Mutations in a nanobody against a heavy metal-associated domain-containing protein

The surface covered by this nanobody combined a helical stretch with neighbouring loops and a hydrophobic patch on the strands. It belonged to a heavy metal-associated domain-containing protein from Xanthocytophaga flavus. All structures and changes in binding came from computation, and none was measured.

Target sequence: MYIRSVLLVAVLSTVVAKGQQLNLMEIGIDGLTCSLCSRSVEMSLRKLDFVQTVYMDLEKTQGRIYFKPELDPQPDKIAQAVKNAGYSVRFLTAVFRLTAGSSKGKCFSIGKNTFQILPFRPDLTWSARHAAKENRSVVQANPVGLDEQAFRFIGKQYLTKTEYTRYRKTILEPTPDSCKGSSVYKITPIDPQ

Starting nanobody sequence: EVQLVESGGGLVQPGGSLRLSCTTSTSISSLLAVGWYRQAPGKQRELVASITSSGDTDYADSMKGRFTISRDNARNTVFLEMNNLTTEDTAVYYCNAYREGEYYRLYRYWGQGTQVTVSS

Predicted complex (target, then binder):
Amino acid sequence: MYIRSVLLVAVLSTVVAKGQQLNLMEIGIDGLTCSLCSRSVEMSLRKLDFVQTVYMDLEKTQGRIYFKPELDPQPDKIAQAVKNAGYSVRFLTAVFRLTAGSSKGKCFSIGKNTFQILPFRPDLTWSARHAAKENRSVVQANPVGLDEQAFRFIGKQYLTKTEYTRYRKTILEPTPDSCKGSSVYKITPIDPQ
Amino acid sequence: EVQLVESGGGLVQPGGSLRLSCTTSTSISSLLAVGWYRQAPGKQRELVASITSSGDTDYADSMKGRFTISRDNARNTVFLEMNNLTTEDTAVYYCNAYREGEYYRLYRYWGQGTQVTVSS
């Protein structure tokens, strides 16, 4: 009675599981009429410790913001940086990668930030796409990938006065207990096209 | 795939009324929102009105209570009642719908449009 040992060479395939990520934000800015204005906003945004890179687009009156990998972005500080530069925020949007499990809930977390998903509103997606001074194209500066989704931040600091007045009741509703955390940001899906 | 068929457009005198209909190929209760957009010659397409699956409505400020959006779930139809029409309301009116996919993905659909002409 002999047991034969079989040496199996296991080939380890590393499958990199991609977790939830915040990939970028775009911020729309009212009153951005000149290159000096654009540079002023850019410098204010670059002072934020979590910001890696900022690209300004004067024609679209907006900025695209990329973040340092291991820091949690703070959307409220981005909005405040634009206000500190002397301008008004027209919109703030973000592109996330979401996992299937986390995408089924009313909220999800990345680092210390919690993002509460509000019901879709066509008016908010349309105004974000067409709020530029001249709507010459509906071009996202970064295409939304297969596992990515765009959202708009909802709150007084991210909406125009007219939009805030229209949605104030929804914005002021209490955050569900399942979505409470140290930093909670309300968002709604938007049409990336 | 969602198909949208508009009807009810035509020629009307100023101060007149029209009702537009949009019939969907799927249950309208399964769509996130159904709405109406319009495009006048040389202008950008603009929101007129939308209604969500929960029954929430949104109207462009310029409609000022002249237009009413409603739905009939049994007929898979969304209506736009347009009253007190002016020549500024002359446009092609498009039905629009949004469907939710996986990962909160949004799929947008357009009808072919129906012409509304307001003239004396």

Residues were numbered sequentially along each chain, without an antibody scheme. In the starting model, binder Leu32, Ala33, Ser50 and Tyr98 gathered around target Phe120 and Pro122, while framework Tyr37, Arg45 and Trp110 met target Trp126. The binder's CDR3 loop reached across target Leu98, Ile117, Phe151 and Pro189. Binder Asp58, Asp61 and Arg108 formed salt bridges with target Arg121, Arg166 and Asp191, respectively. Each trial was made from, and compared with, the best design so far, called the template.

Trial 1 combined Tyr98Pro, Tyr103Arg and Tyr104His in CDR3 and ranked far worse. In the template, Tyr98 lay against target Phe120, Pro122 and Asp191, Tyr103 against the target loop from Leu98 to Ala100, and Tyr104 on the hydrophobic patch. The variant could not be placed reliably, so its contacts were unknown. Losing so much aromatic surface was a plausible cause, but no single mutation could be blamed.

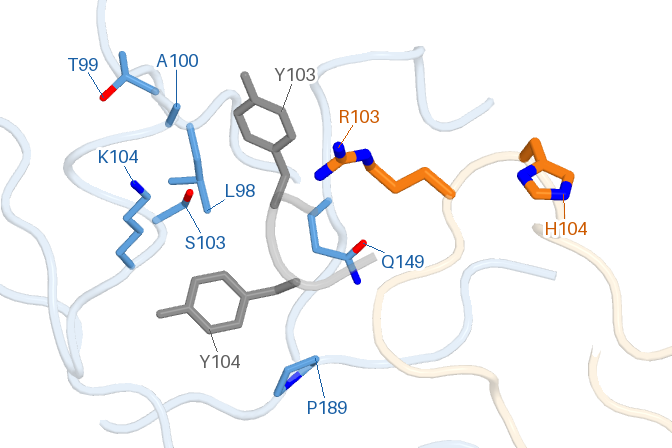
Tyr104His and Tyr103Arg are overlaid on the template's pose near target Leu98, Ala100 and Pro189, with old side chains gray, new ones orange and target residues blue. The close-ups each come from a single predicted structure, whose polar contacts are dashed; the description keeps to bonds found in a majority of the models.

In trial 2, Leu106Tyr was predicted to impair binding severely. This CDR3 leucine had rested on target Phe120, Pro189, Ile190 and Asp191, whereas tyrosine kept only Phe120 and Pro189. The binder shifted, and its Asp58 lost a hydrogen bond to target Tyr167. The ring was probably too bulky for the site.

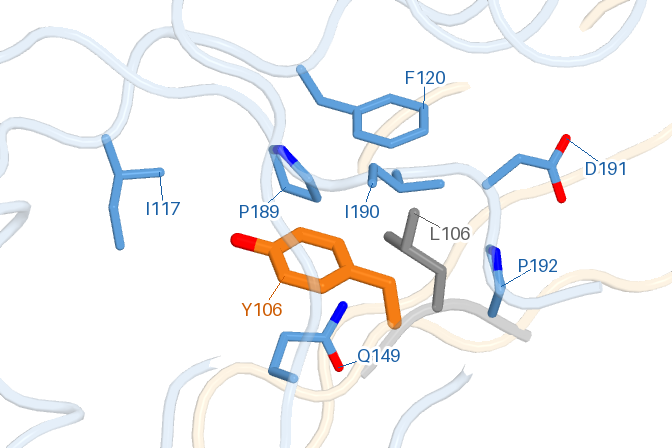
Leu106Tyr is shown with target Phe120, Pro189, Ile190 and Asp191.

Trial 3, Asp56Ser in CDR2, ranked about level with the template. Aspartate had only grazed target Arg121, and serine made no lasting contact, as suited a peripheral position. Elsewhere, binder Tyr98 gained a hydrogen bond to target Asp191, while binder Asp58 lost its bond to target Tyr167. The starting design remained the template.

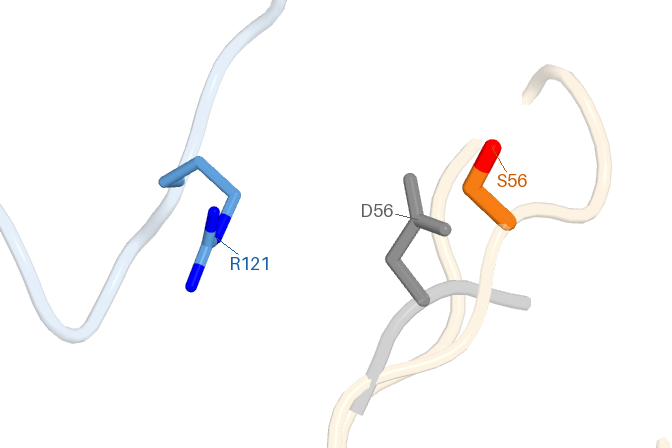
Asp56Ser is shown beside target Arg121.

Trial 4 paired Tyr59Trp with Leu106Val and was superior by the score, becoming the template. Position 59 in CDR2 only brushed target Arg166 with either ring. Valine at 106 retained the leucine's contacts with target Phe120, Pro189, Ile190 and Asp191. A compact, branched side chain may have fitted more easily, but the unchanged contacts did not explain the gain, and neither mutation was tested alone.

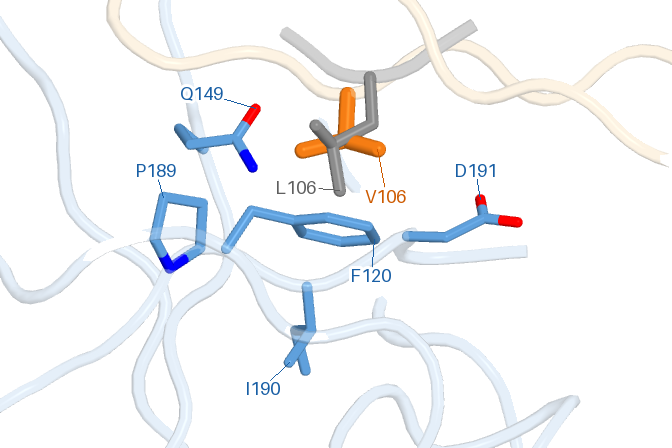
Leu106Val is shown among target Phe120, Pro189, Ile190 and Asp191.

Thr57Asp, Tyr104Phe and Arg105Ser, in trial 5, were together predicted to improve binding and were carried forward. In CDR2, Asp57 made a backbone hydrogen bond with target Arg121, which threonine had scarcely reached. Phe104 gave up the tyrosine's hydrogen bonds to the target backbone but stayed on target Ile117 and Phe151. Ser105 lost the arginine's bonds to the backbone of target Leu146 and Glu148, and merely skimmed target Gln149.

The binder also moved, so that its Thr52 met target Pro122, its Asp56 formed a salt bridge with target Arg121, and its Asp58 traded a hydrogen bond to target Tyr167 for one to the backbone of target Asp123. Closer engagement of CDR2 may have outweighed the losses in CDR3, though the credit belonged to the set.

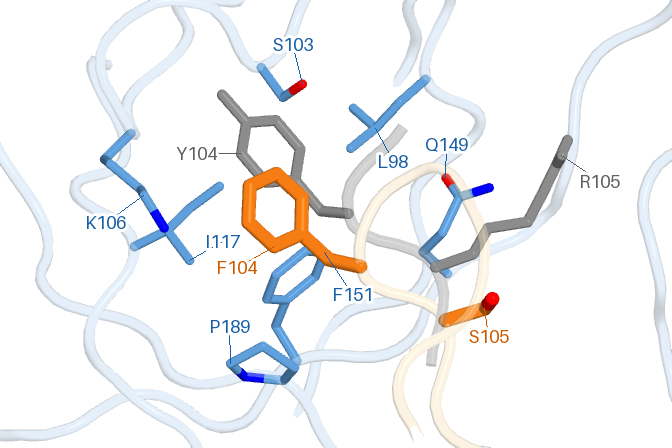
Tyr104Phe and Arg105Ser are shown with target Ile117, Gln149, Phe151 and Pro189.

Trial 6 introduced Asp58Glu, Tyr98His and Arg108Asn and was far inferior by the score. In the template, Asp58 and Arg108 paired with target Arg121 and Asp191, and Tyr98 touched target Phe120 and Thr125. No dependable model of the new complex emerged. Asparagine could not supply the arginine's charge, and histidine offered a smaller, more polar ring, either of which might have contributed.

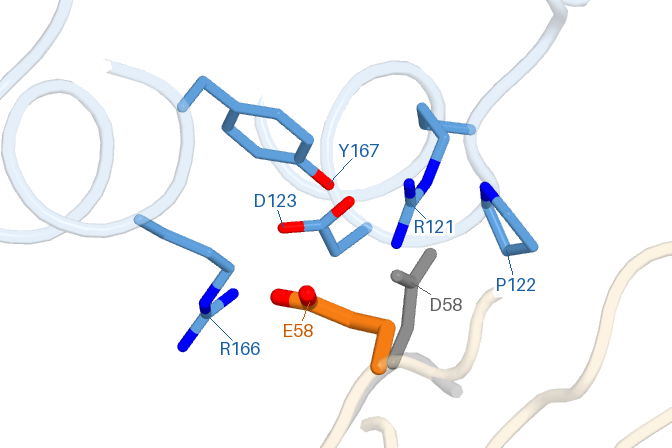
Asp58Glu is overlaid on the template's pose near target Arg121, Pro122 and Asp123.

With Leu32Trp, Ser105Leu and Arg108Lys, trial 7 ranked far worse. Locally, little seemed amiss: Trp32 in CDR1 kept target Phe120 and added Pro189, Leu105 settled against target Gln149, and Lys108 preserved the salt bridge to target Asp191. However, the lysine lost the arginine's close packing there and sat near the positive target Arg129. The binder shifted too, separating its Arg45, Thr52 and Asp56 from target Trp126, Pro122 and Arg121. The new contacts apparently did not repay these wider losses.

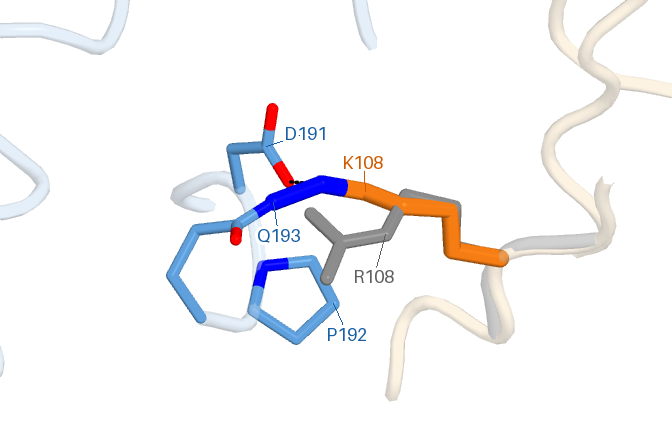
Arg108Lys is shown near target Asp191, Pro192 and Gln193, with the template overlaid on the variant's pose.

Phe104Tyr, in trial 8, left predicted binding essentially unchanged and was not kept. Although the binder moved, both rings touched target Ser103, Ile117, Phe151 and Pro189, and tyrosine added a hydrogen bond to the backbone of that serine. The hydroxyl seemed dispensable, perhaps because its bond only offset the cost of taking it out of water.

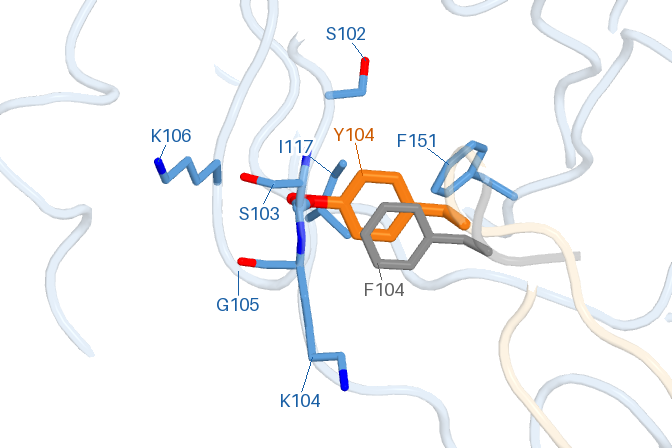
Phe104Tyr is shown with target Ser103, Ile117 and Phe151.

Trial 9 restored the starting CDR3 through Phe104Tyr, Ser105Arg and Val106Leu, and was inferior by the score. Tyr104 and Arg105 bonded to the backbone of target Gly105 and Leu146, respectively. As the binder shifted, however, Leu106 lacked the valine's contact with target Asp191, and binder Tyr98 left target Thr125. Since Phe104Tyr alone had been neutral, the result suggested that Ser105, Val106 or both were useful.

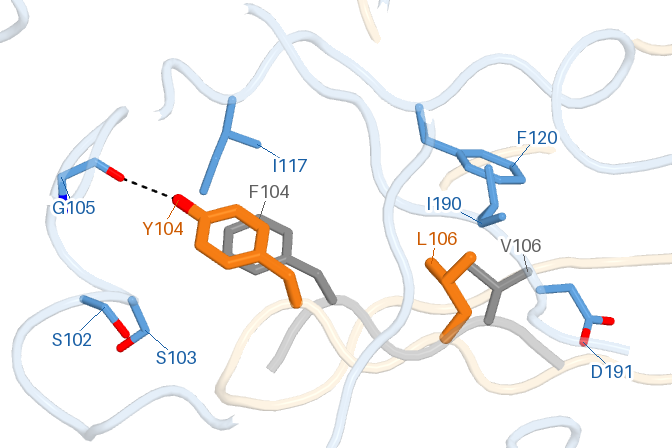
Phe104Tyr and Val106Leu are shown with target Gly105, Ile117, Phe120 and Asp191.

In trial 10, Phe104Val was predicted to impair binding. Valine still reached target Phe151 and Pro189 but no longer Ser103 or Ile117, and binder Asp58 lost its bond to the backbone of target Asp123. Hydrophobicity alone appeared insufficient on a patch broad enough for an aromatic ring.

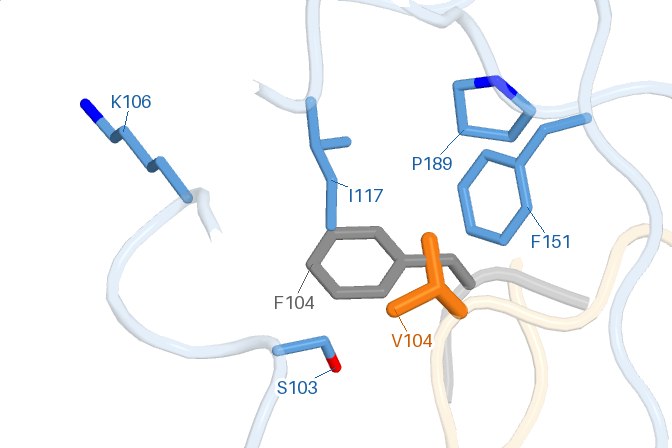
Phe104Val is shown with target Ser103, Ile117, Phe151 and Pro189.

Tyr98Leu and Tyr107Asp made up trial 11, which ranked far worse. Tyr98 had leaned on target Phe120 and Thr125, while Tyr107, also in CDR3, had hardly touched target Val139. The variant's position was too uncertain to assign contacts. Removing the ring at 98 was a reasonable suspect, although the new charge at 107 could also have disturbed the loop.

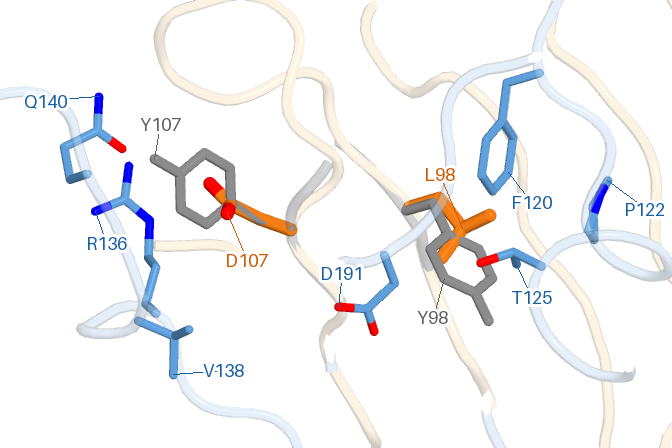
Tyr98Leu and Tyr107Asp are overlaid on the template's pose near target Phe120, Pro122, Thr125 and Val138.

For trial 12, Val106Met with Arg108Leu, the prediction was greatly impaired binding. Both original residues had contacted target Asp191, the arginine through a salt bridge, and the variant found no reliable placement. Leucine could not pair with that charge, and methionine may have crowded the valine's site, but their effects could not be separated.

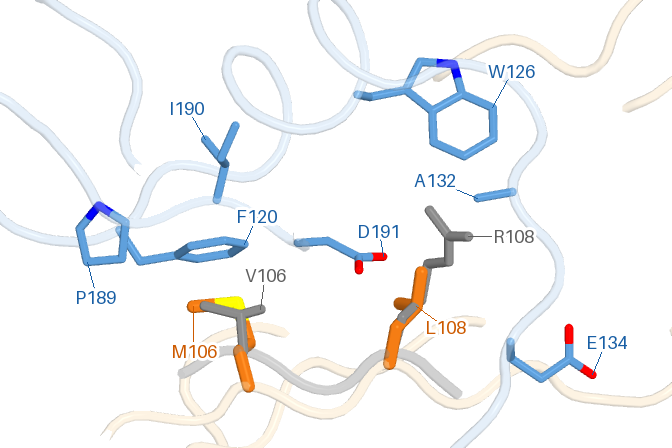
Val106Met and Arg108Leu are overlaid on the template's pose near target Phe120, Trp126, Pro189 and Asp191.

Trial 13, Asp56Glu, was about equal by the score, and the template stayed as it was. Both acids formed a salt bridge with target Arg121, whose flexible side chain presumably accommodated the extra length.

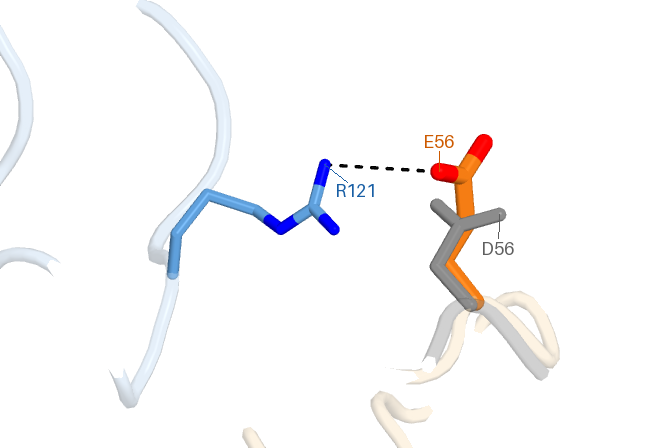
Asp56Glu is shown beside target Arg121.

Asp58Ala ranked better in trial 14 and entered the template. This CDR2 aspartate had made a salt bridge with target Arg121 and a hydrogen bond to the backbone of target Asp123, but had also sat close to the latter's negative charge. Alanine gave up both bonds while staying against target Pro122 and Asp123. Binder Tyr98 regained target Pro122, and binder Asp56 lost its own bridge to target Arg121. Relief of charge repulsion probably outweighed the lost polar contacts.

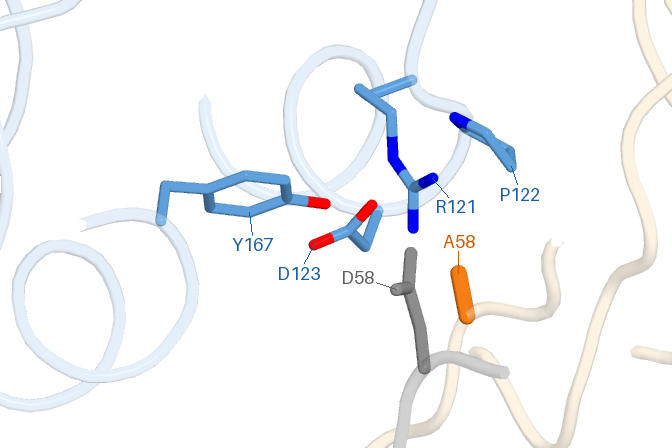
Asp58Ala is shown with target Arg121, Pro122, Asp123 and Tyr167.

Trial 15 brought together Leu32Asn, Asp57Pro and Phe104Trp and proved far inferior by the score. Asn32 retained little of the leucine's contact with target Phe120. Pro57 lost the backbone hydrogen bond with target Arg121, possibly because proline restricts the backbone and lacks an amide hydrogen. Trp104 stayed on the hydrophobic patch and extended to target Phe108 and Pro189. The losses at 32 and 57 offered the readier explanation, though the tryptophan's own effect remained unknown.

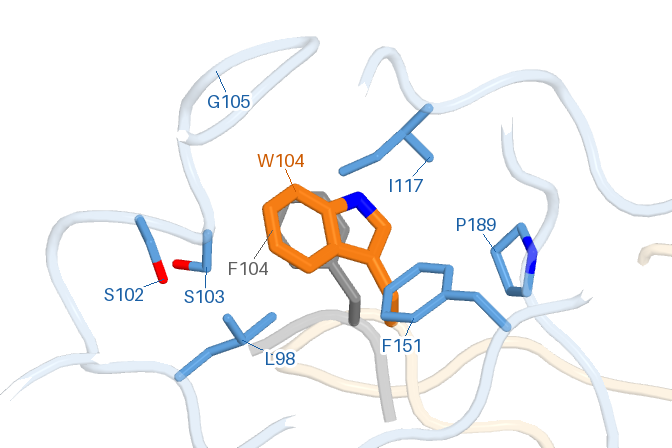
Phe104Trp is shown with target Leu98, Ile117, Phe151 and Pro189.

The best design overall came from trial 14 and carried Thr57Asp, Asp58Ala, Tyr59Trp, Tyr104Phe, Arg105Ser and Leu106Val. It ranked far better than the start, and its interface was predicted with confidence.

Final nanobody sequence: EVQLVESGGGLVQPGGSLRLSCTTSTSISSLLAVGWYRQAPGKQRELVASITSSGDDAWADSMKGRFTISRDNARNTVFLEMNNLTTEDTAVYYCNAYREGEYFSVYRYWGQGTQVTVSS

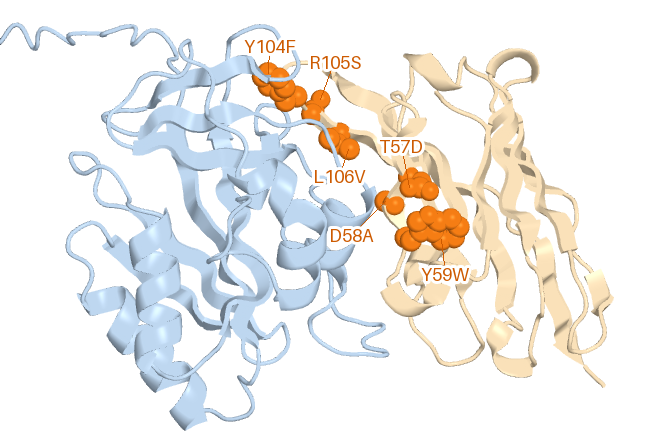
The final complex is shown with the target pale blue, the binder pale orange and the side chains that differ from the start as orange spheres.

The predictions favored a binder with well-sized hydrophobic side chains in CDR3. Position 104 did best with phenylalanine or tyrosine over target Ile117 and Phe151, and the better designs had a compact valine at 106, between target Phe120 and Pro189. They also kept Leu32 and Tyr98 on target Phe120, Tyr103 on the loop around target Thr99, and Arg108 on target Asp191. Every variant altering those binder residues ranked far worse, though always with other mutations present. The framework contacts with target Trp126 and Arg166 persisted in the final design but were never tested directly.

In CDR2, the predictions favored a small, neutral residue at 58, facing target Asp123, and tolerated serine or either acid at 56. Asp57, Trp59 and, in CDR3, Ser105 were supported only as parts of combinations. The predictions argued against a bulky ring at 106, a small side chain at 104 and an acid at 58, and against valuing a hydrogen bond or salt bridge without weighing the packing and charges around it.